A tyrosine with small alanines close by on the same helix gives this binding site its character: one broad aromatic face in a surface otherwise edged with charge. It belongs to a TetR/AcrR family transcriptional regulator from Bifidobacterium, one of a large family of DNA-binding proteins that typically act as repressors. The binder is an 83-residue minibinder. Every structure and every binding outcome here is computed; none has been measured.

Target sequence: MACTHPRITDMTQSQPQSRRTPTLEIRGRILDAARQILEQDGVDGLTIRTLSAQADVSPTSIYQHIGGKQAVSDALIDAYFTDLREQLIAIDESDPVLRLRRAGMIYREHALDTPGIYALVWMGQASDSAQHCLDAITQIIRYGQAAAVFRDDDPHLIASSIWVSIHGFIQFELRSAQPRTRGRERVDRSYGYLLDLLIRGIRR

Starting binder sequence: MRAKVRDLPGVGNLELLIFVYPEGKPIAEAYATKDGSIRFIMLRSDSKDEEEKDEAVRLATEALKENGYDISEEELRKLLESQ

Modelled complex:
């Protein structure tokens, strides 16, 4: 007579609680896995296969809920800029100079928090979400112009020039790959100097 | 509560800043200058949420009136559309 093994474990574990539809929950799992892959292995590590394994979902499910590799990349870029935009909008500074300087600091810290995604951002095409961030910066410029603190040039040219300048700084910083060197304080001061130089150039 | 008002003496030409927060997130700004000019913007210019826009207009108008600016909701909305 064969003996059965099953110690039947009481399945009192509650079902998972989700505040999202099942589609949004699966989409969130896929994007979280993609972020992890980018940060651990870089852009070359992000494939449908590695994503399927990391997210514990089928490739069919990835295609169904987001799309192919490019759609996953686009969703990560969109999320990156959407979060950045919300931080820029939330700046609580009344002085136009301090508001703009704070925006520059937020931009850099956001990039440094997720350098793998930042690298991905600048390999892709321009996006609506990136434009919305540029619009948020442009409104900071317009605010300072209305205050008669910033010069009365084209605010879109000012905003894009600042953006390109700080991107260039951050791109060089990330290529140096020195996250724990004594040079971090020096790089922080150099970035502050760049922001102050740019702001001085647009003051009345 | 839903509009945060700041007097801005000494910040260039600004007199007043109003930040509109109907549900804890900022949605709009209004600011007034020493010459009486008023600017009003929706912080998410791509949004098509007309209820959010209507609420922002109402809250900003109320805050401006409480701080001595004689402006109607219609006038403030026109400033928004002209931007």
């Amino acid at each position: 007579m064969a003996c059965t093994h099953p110690r039947i474990t009481d399945m009192t574990q509650s079902q998972p609680q989700s505040r999202r539809t099942p589609t949004l929950e699966i989409r969130g799992r896929i994007l979280d896995a993609a972020r992890q892959i980018l940060e651990q292995d870089g852009v070359d590590g992000l494939t449908i296969r590695t994503l399927s394994a990391q997210a514990d979902v089928s490739p069919t499910s990835i295609y169904q809920h987001i799309g192919g590799k490019q759609a996953v990349s686009d969703a990560l870029i969109d999320a990156y800029f959407t979060d950045l935009r919300e931080q820029l909008i939330a700046i609580d500074e009344s002085d136009p100079v301090l508001r703009l300087r704070r925006a520059g600091m937020i931009y850099r810290e956001h990039a440094l928090d997720t350098p793998g995604i930042y690298a991905l951002v600048w390999m892709g095409q321009a996006s609506d979400s990136a434009q919305h961030c540029l619009d948020a910066i442009t409104q900071i410029i317009r605010y300072g112009q209305a205050a008669a603190v910033f010069r009365d040039d084209d605010p879109h040219l000012i905003a894009s020039s600042i953006w390109v300048s700080i991107h260039g700084f951050i791109q060089f910083e990330l290529r140096s790959a020195q996250p724990r060197t004594r040079g971090r304080e020096r790089v922080d001061r150099s970035y502050g100097y760049l922001l102050d130089l740019l702001i001085r150039g647009i003051r009345r | 509560m839903r509009a945060k008002v700041r007097d801005l003496p000494g910040v260039g030409n600004l007199e007043l800043l109003i930040f509109v927060y109907p549900e804890g997130k900022p949605i709009a700004e209004a600011y007034a200058t020493k010459d009486g000019s008023i600017r009003f913007i929706m912080l998410r210019s791509d949004s098509k949420d007309e209820e959010e826009k209507d609420e922002a207009v109402r809250l900003a108008t109320e805050a401006l009136k409480e701080n001595g600016y004689d402006i109607s909701e219609e006038e403030l909305r026109k400033l928004l559309e002209s931007q």

The aromatic residue is the target's Tyr143, with Ala146 and Ala147 nearby. In the starting model, the binder's Leu14 and Tyr31 rest against this patch. To one side, target loop residues Asp92 and Ser94 meet the binder's Arg6. To the other, target helix residues Arg85, Glu86 and Ile89 meet the binder's Arg44, while Asp46 pairs with Arg85. Each design below changes two binder residues in the best design so far, so the effect of one mutation is often tangled with that of its partner.

## Design 1: L14I and P26D

L14I reshapes a loop residue facing the target's Tyr143 and Ala147, and P26D puts a charge on a loop residue that touches the target's Ile89. Predicted target affinity versus the best design so far: much lower. The starting design stays in place. The model doesn't settle on a reliable pose, so the new contacts can't be read. An acidic group facing oily Ile89 is a plausible part of the problem, but the two mutations can't be separated.

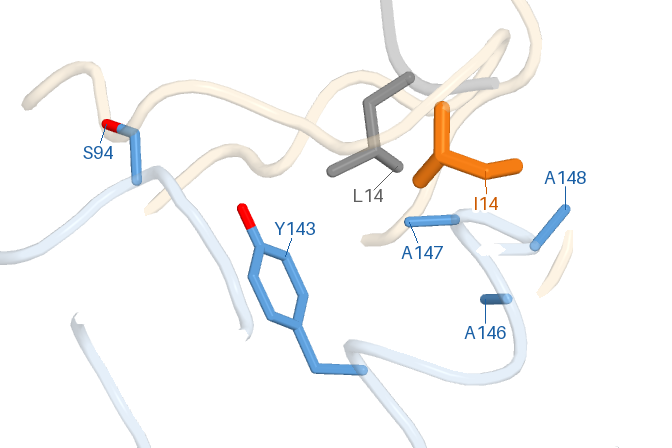
Close-up of L14I laid onto the earlier design's pose, with the old side chain gray, the new one orange, and target residues Ser94, Tyr143, Ala146, Ala147 and Ala148 blue. The close-ups each come from a single predicted structure, whose polar contacts are dashed; the text follows the consensus of the predictions, so the two can differ.

## Design 2: I41H and S45P

I41H changes a strand residue resting on the target's Gln139, and S45P changes a loop residue at the edge of the target's Arg85 and Asp135. Against the target, this pair is predicted to be favorable, a plain gain, and both mutations are carried forward. His41 still packs on Gln139 and now hydrogen-bonds to it as well, something isoleucine's side chain can't do. That polar match probably helps. Pro45 makes only slight contact with Arg85, and its share of the gain is unknown. Elsewhere, Pro26 loses its packing on Ile89, and Arg39 no longer sits near the like-charged Arg142.

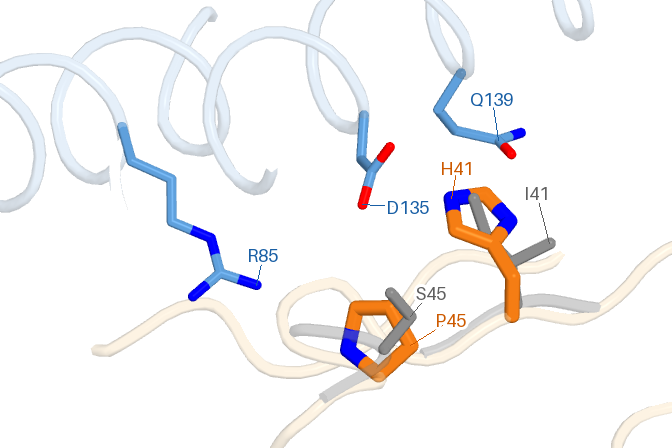
Close-up of I41H and S45P with target residues Arg85, Asp135 and Gln139.

## Design 3: R6E and Y31I

R6E reverses a charge on the first strand, and Y31I removes an aromatic ring from the third. The modelling expects these mutations to make the binder bind the target far worse, so the best design so far is unchanged. Arg6 had a salt bridge with the target's Asp92; Glu6 places a negative charge near that aspartate instead, though a hydrogen bond to Ser94 remains. Tyr31 had packed on Tyr143 and Ala146 and hydrogen-bonded to Gln139, while Ile31 keeps only the Tyr143 packing. Leu8, Glu29 and Arg39 pick up new contacts, but not enough to rescue the prediction. Charge repulsion at Asp92 likely contributes.

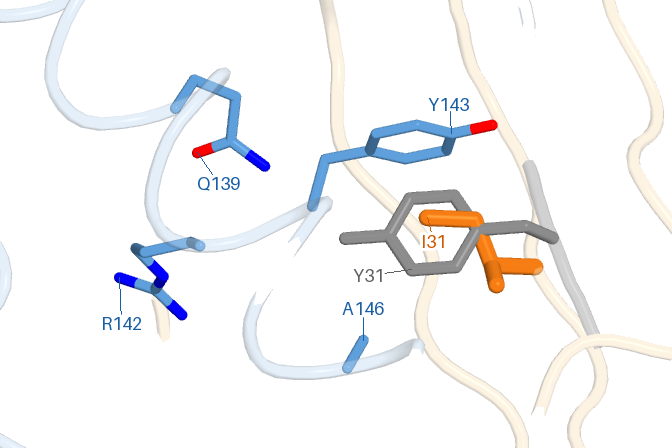
Close-up of Y31I with target residues Gln139, Arg142, Tyr143 and Ala146.

## Design 4: L8S and H41S

L8S shrinks a loop residue that lightly grazes the target's Ser94 and Tyr143, and H41S shortens the strand residue facing Gln139. Assessed by computation, the binder underperforms the best design so far, which is kept. Ser41 loses both the packing on Gln139 and the hydrogen bond to it, and Tyr31 loses its own hydrogen bond to the same residue. Serine is polar but small, so it may simply be too short to replace histidine here. Position 8 had little contact to lose.

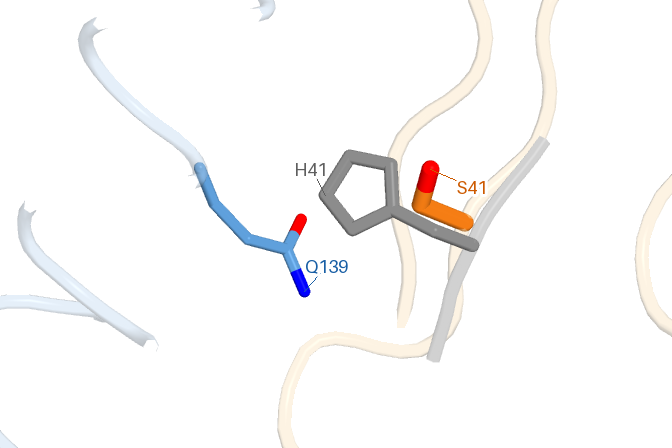
Close-up of H41S with target residue Gln139.

## Design 5: R44W and P45V

Both mutations sit in the loop facing the target's Arg85, Glu86 and Ile89. The computed interface is likely much worse than that of the best design so far, and neither mutation is kept. Trp44 packs on all three of those target residues, and Pro26 regains contact with Ile89. What disappears is Arg44's salt bridge with Glu86. The inference is that more surface contact doesn't make up for a lost charge pair. Val45, like Pro45, touches Arg85 only lightly.

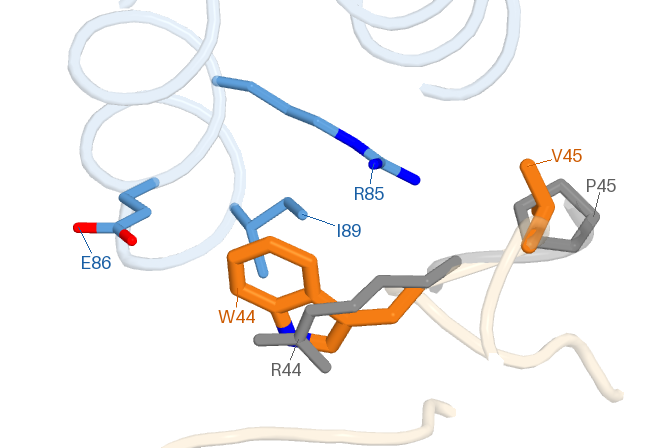
Close-up of R44W and P45V with target residues Arg85, Glu86 and Ile89.

## Design 6: Y31W and H41D

Y31W swaps one aromatic residue for a larger one, and H41D places an acid on the neighboring strand. Predicted affinity for the target versus the best design so far: much lower. The earlier design remains the reference. Trp31 still packs on Tyr143 and Ala146 but no longer hydrogen-bonds to Gln139. Asp41 gains a salt bridge with the target's Arg142, yet gives up both of histidine's contacts with Gln139. Two hydrogen bonds to one target residue are gone together, which may outweigh the new charge pair.

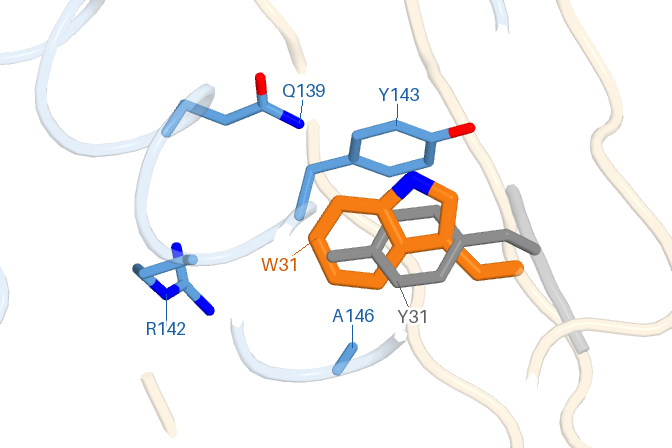
Close-up of Y31W with target residues Gln139, Arg142, Tyr143 and Ala146.

## Design 7: R6A and D46Q

R6A and D46Q each replace a charged residue with a neutral one, at opposite ends of the interface. Against the target, the pair is predicted to be strongly unfavorable, and it isn't carried forward. Ala6 loses the salt bridge with Asp92 and the hydrogen bond to Ser94. Gln46 loses the salt bridge with Arg85 and the packing on His132, with no steady contact in their place. Binder residues Lys4, Val11 and Tyr31 lose contacts too, while Asp7 and Pro9 gain some around Ser94 and Asp95. Losing two charge pairs at once is the simplest explanation.

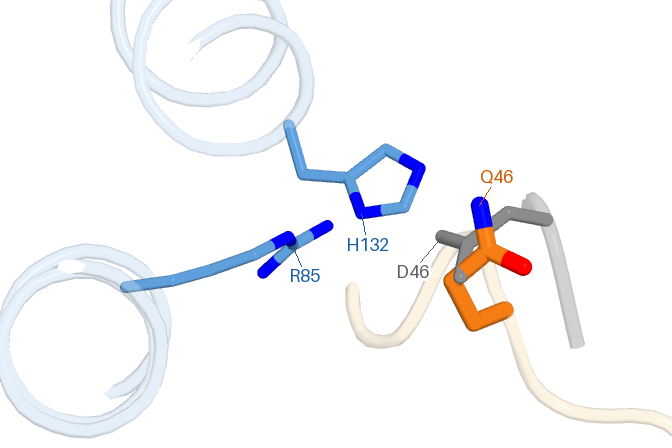
Close-up of D46Q with target residues Arg85 and His132.

## Design 8: G12D and R39I

G12D adds a charge to a loop near the target's Ala147 and Val149, and R39I removes one from the strand near Ala146. These mutations are predicted to make the binder bind the target no differently, so the best design so far stays. Both positions touch the target only lightly before and after. Asn13 trades its backbone-to-backbone hydrogen bond with Ala147 for a side-chain hydrogen bond to the backbone of Ala146, and Lys4 loses its salt bridge with Asp92. These shifts may roughly cancel.

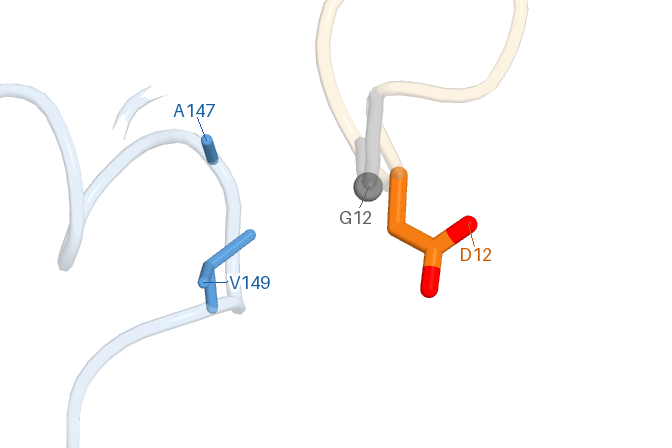
Close-up of G12D with target residues Ala147 and Val149.

## Design 9: L14F and R39Q

L14F brings an aromatic ring to the loop residue facing Tyr143, and R39Q neutralizes a strand residue near Ala146. By the model's assessment, the binder underperforms the best design so far, which is retained. Phe14 actually touches more of the target, packing on Tyr143, Ala146 and Ala147, and Gln39 makes the same faint contact as arginine did. Pro26 shifts from Ala90 to Ile89. The contacts don't explain the drop.

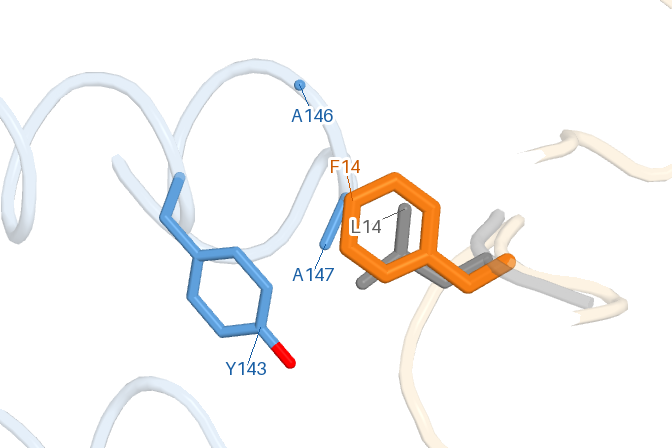
Close-up of L14F with target residues Tyr143, Ala146 and Ala147.

## Design 10: R44H and P45Q

R44H keeps a basic type of side chain in the loop facing Glu86, and P45Q makes its neighbor longer and polar. The predicted interface is likely much worse than that of the best design so far, and both mutations are dropped. His44 still packs on Arg85 and Ile89 and hydrogen-bonds to Glu86, but the salt bridge is gone. Histidine carries less dependable positive charge than arginine, which may matter beside an acid. Gln45 brushes Arg85, Asp135 and Gln139 without firm contact.

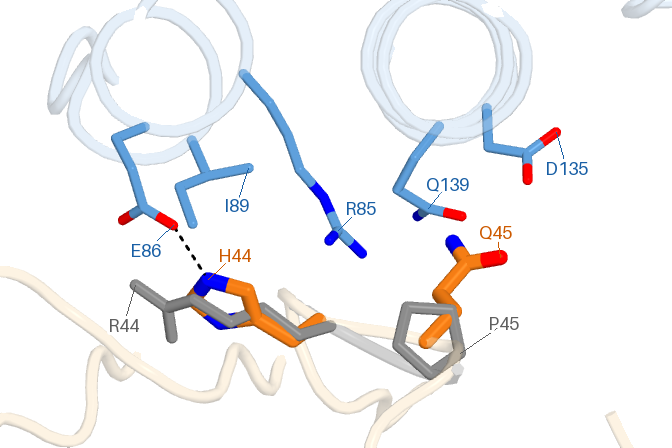
Close-up of R44H and P45Q with target residues Arg85, Glu86, Ile89, Asp135 and Gln139.

## Design 11: R6E and L14M

R6E reverses the charge facing Asp92, this time paired with L14M beside Tyr143. Predicted target affinity is far lower than for the best design so far, which remains in place. The whole pose shifts: Glu6 ends up grazing Gln139, and Met14 packs on Ile89 instead of Tyr143 and Ala147. Reversing the charge next to an aspartate probably helps dislodge the binder, though L14M could contribute as well.

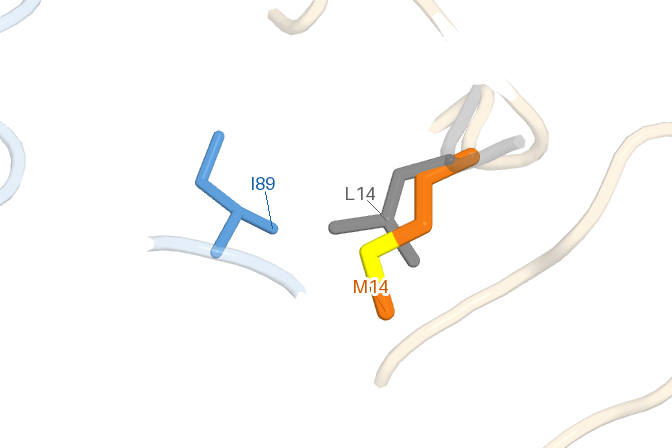
Close-up of L14M, with the old binder laid onto the new pose, and target residue Ile89.

## Design 12: P26F and R44T

P26F enlarges a loop residue resting on the target's Ala90, and R44T shortens the one paired with Glu86. Against the target, the combination is predicted to be strongly unfavorable, so it goes no further. Phe26 keeps Ala90 and adds Asp92. Thr44, however, only grazes Arg85, losing Ile89 and the salt bridge with Glu86. Asp46 also lets go of Arg85 and His132, while Leu43 and Pro45 make new contacts nearby. Threonine has neither the charge nor the length to stand in for arginine, a likely factor here.

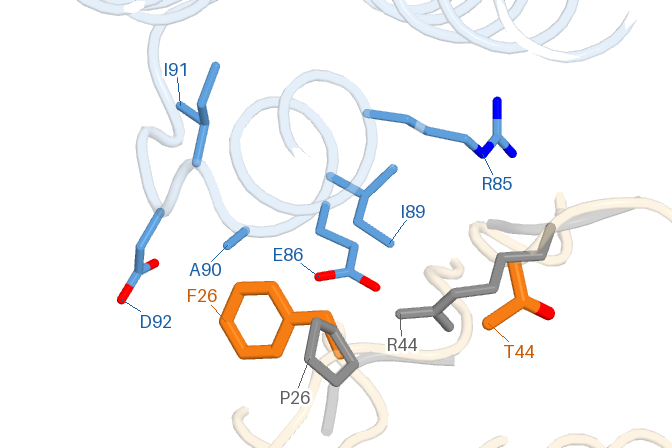
Close-up of P26F and R44T with target residues Arg85, Glu86, Ile89, Ala90, Ile91 and Asp92.

## Design 13: L8D and R39Y

L8D puts an acid in the loop near Ser94, and R39Y places an aromatic residue on the strand near Ala146. The pair is predicted to make the binder bind the target better, a plain gain, and both mutations are carried forward. Tyr39 packs on Ala146, which arginine had only grazed. A ring offers a broad surface for a small nonpolar neighbor, so this contact probably helps. Asp8 has no steady target contact, and whether it contributes is unclear.

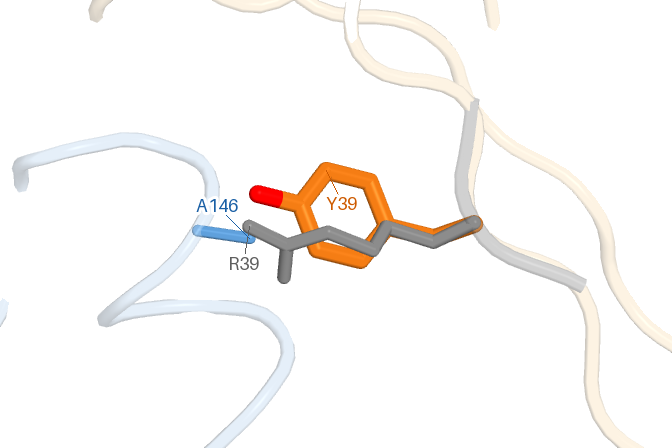
Close-up of R39Y with target residue Ala146.

## Design 14: L17M and R44D

L17M alters a strand residue touching Ser94 and Tyr143, and R44D reverses the charge facing Glu86. In this assessment, the binder falls far short of the best design so far, which is kept. Met17 holds on to Tyr143 but loses Ser94. Asp44 pairs with Arg85 instead of Glu86, while Asp46 loses its own salt bridge with Arg85. The likely reading is that one charge pair has merely replaced another, with the Glu86 pair lost outright. Tyr31 also loses its hydrogen bond to Gln139.

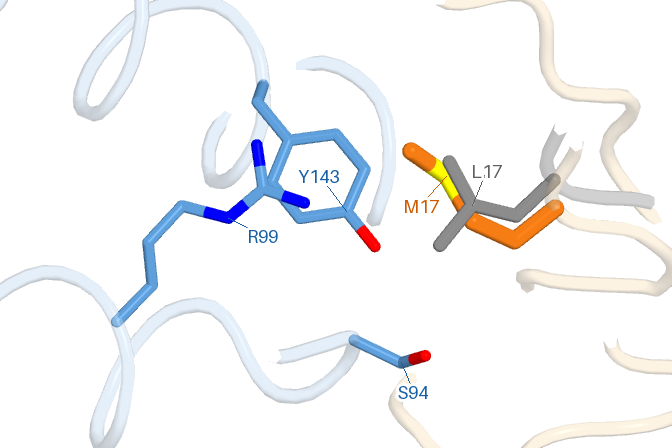
Close-up of L17M with target residues Ser94, Arg99 and Tyr143.

## Design 15: L43K and E55D

L43K gives a charge to a loop residue packed on Ile89, and E55D trims an acid on a helix away from the target. The predicted interface is likely equal to that of the best design so far, so nothing changes. Lys43 still packs on Ile89, although it sits near the like-charged Arg99. Arg6 gains a hydrogen bond to the backbone of Asp92, and Phe19 packs on that residue. These gains may offset the mild repulsion. Position 55 has no steady target contact in either version.

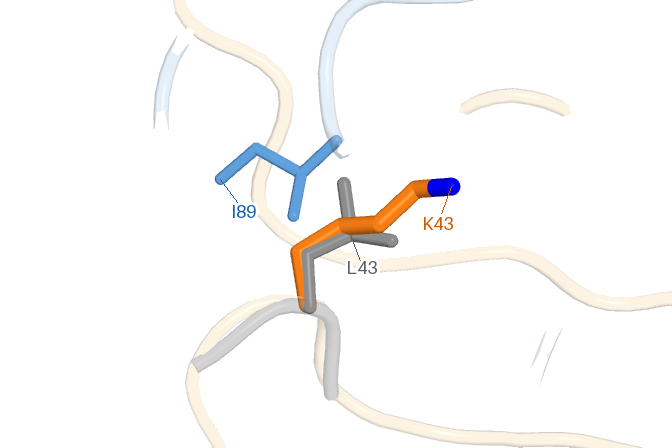
Close-up of L43K with target residue Ile89.

## Design 16: V11T and R44Y

V11T makes a loop residue near Asp95 and Pro96 more polar, and R44Y puts an aromatic ring opposite Glu86. Predicted affinity for the target versus the best design so far: much lower. Neither mutation is retained. Tyr44 still packs on Arg85 and Ile89, but without arginine's charge the salt bridge with Glu86 is lost, a probable cost. Thr11 spreads faint contact over several residues in place of firm packing on two. Arg6 also loses its hydrogen bond to Ser94, and Pro26 its contact with Ala90.

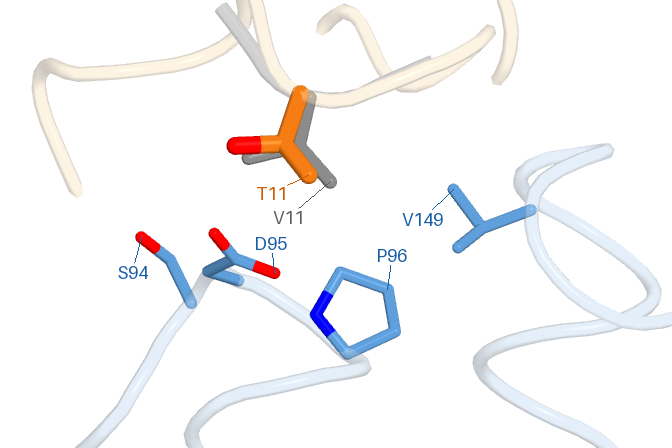
Close-up of V11T with target residues Ser94, Asp95, Pro96 and Val149.

## Design 17: T33W and R44D

T33W places a large ring on the strand where threonine just grazes Ala146, and R44D again sets an acid opposite Glu86. Against the target, the prediction is strongly unfavorable, and the best design so far stands. No trustworthy pose emerges, so the contacts can't explain the result. Acid facing acid at Glu86 is a reasonable suspect, but tryptophan's bulk can't be ruled out.

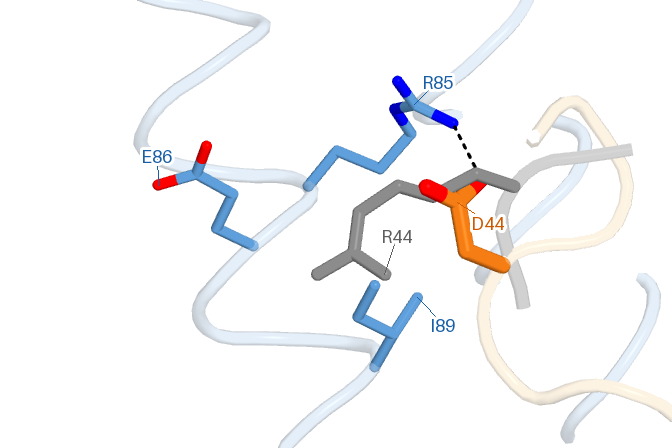
Close-up of R44D with target residues Arg85, Glu86 and Ile89.

## Design 18: Y39R and Y69F

Y39R returns arginine to the strand position near Ala146, and Y69F removes a hydroxyl from a loop residue with no steady target contact. These mutations are predicted to make the binder bind the target worse, so they aren't kept. Arg39 only grazes Ala146, where Tyr39 had packed on it. Arg6 gains packing on Ser94, evidently without making up the difference. Losing the aromatic contact is the likelier cause, since position 69 lies away from the interface.

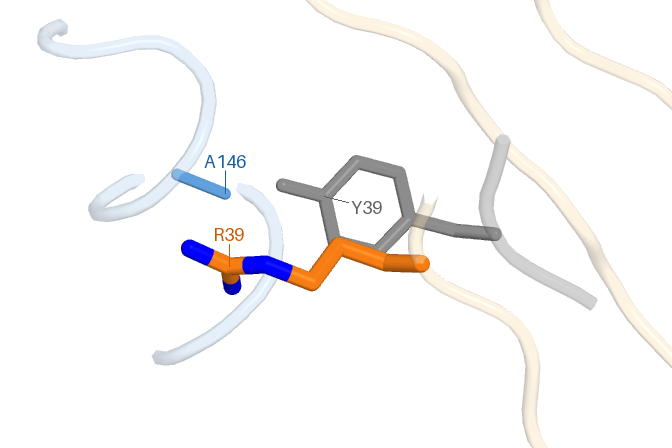
Close-up of Y39R with target residue Ala146.

## The best design overall

The best design overall is the one from Design 13, which carries L8D, R39Y, I41H and S45P relative to the start. It is predicted to bind far better than the starting binder, and its modelled interface is confident.

Final binder sequence: MRAKVRDDPGVGNLELLIFVYPEGKPIAEAYATKDGSIYFHMLRPDSKDEEEKDEAVRLATEALKENGYDISEEELRKLLESQ

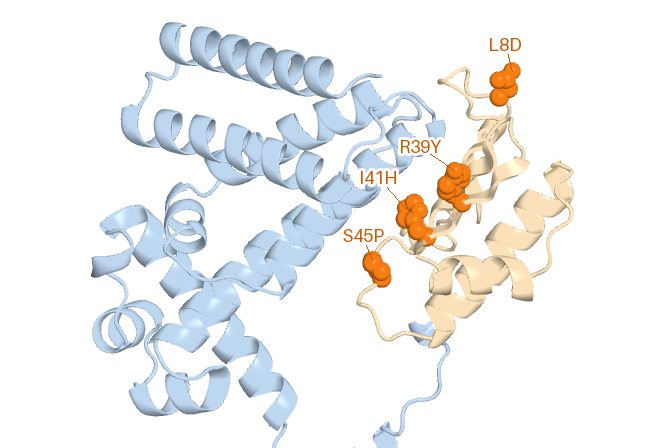
The whole final complex, with the target pale blue, the binder pale orange, and the side chains that differ from the start shown as orange spheres.

## What this target wants from a binder

The predictions favor a charged frame around an aromatic and polar center. At position 44 they favor arginine, which pairs with the target's Glu86 and packs on Arg85 and Ile89. Tryptophan, histidine, threonine, tyrosine and aspartate all came out far worse there. Each arrived with a second mutation, so the evidence is consistent rather than isolated. Arginine at position 6, facing Asp92 and Ser94, has similar support: glutamate and alanine both appeared only in much weaker designs. Aspartate at 46 suits Arg85, though its one replacement was tested alongside the loss of Arg6.

In the center, the predictions favor tyrosine at 31, which combines packing on Tyr143 and Ala146 with a hydrogen bond to Gln139. Histidine at 41 suits that same glutamine; serine and aspartate there fell in weaker designs. Tyrosine at 39 suits Ala146, where arginine, glutamine and isoleucine make only faint contact. Leucine at 14 remains the safest choice against Tyr143 and Ala147, since isoleucine, phenylalanine and methionine all came in weaker pairs, but the contacts don't fully say why.

Some positions look more tolerant. Lysine at 43 and aspartate at 12 appeared in designs predicted to match the best at the time, and aspartate at 8 came with a gain it may not have caused. Proline at 26, valine at 11 and leucine at 17 are best left alone for now, since their replacements were never tested apart from other disruptive mutations.

What to avoid, on these predictions, is an acid facing Asp92 or Glu86, or giving up a charge pair for extra bulk. A larger side chain can touch more of this target and still be predicted to bind it less well.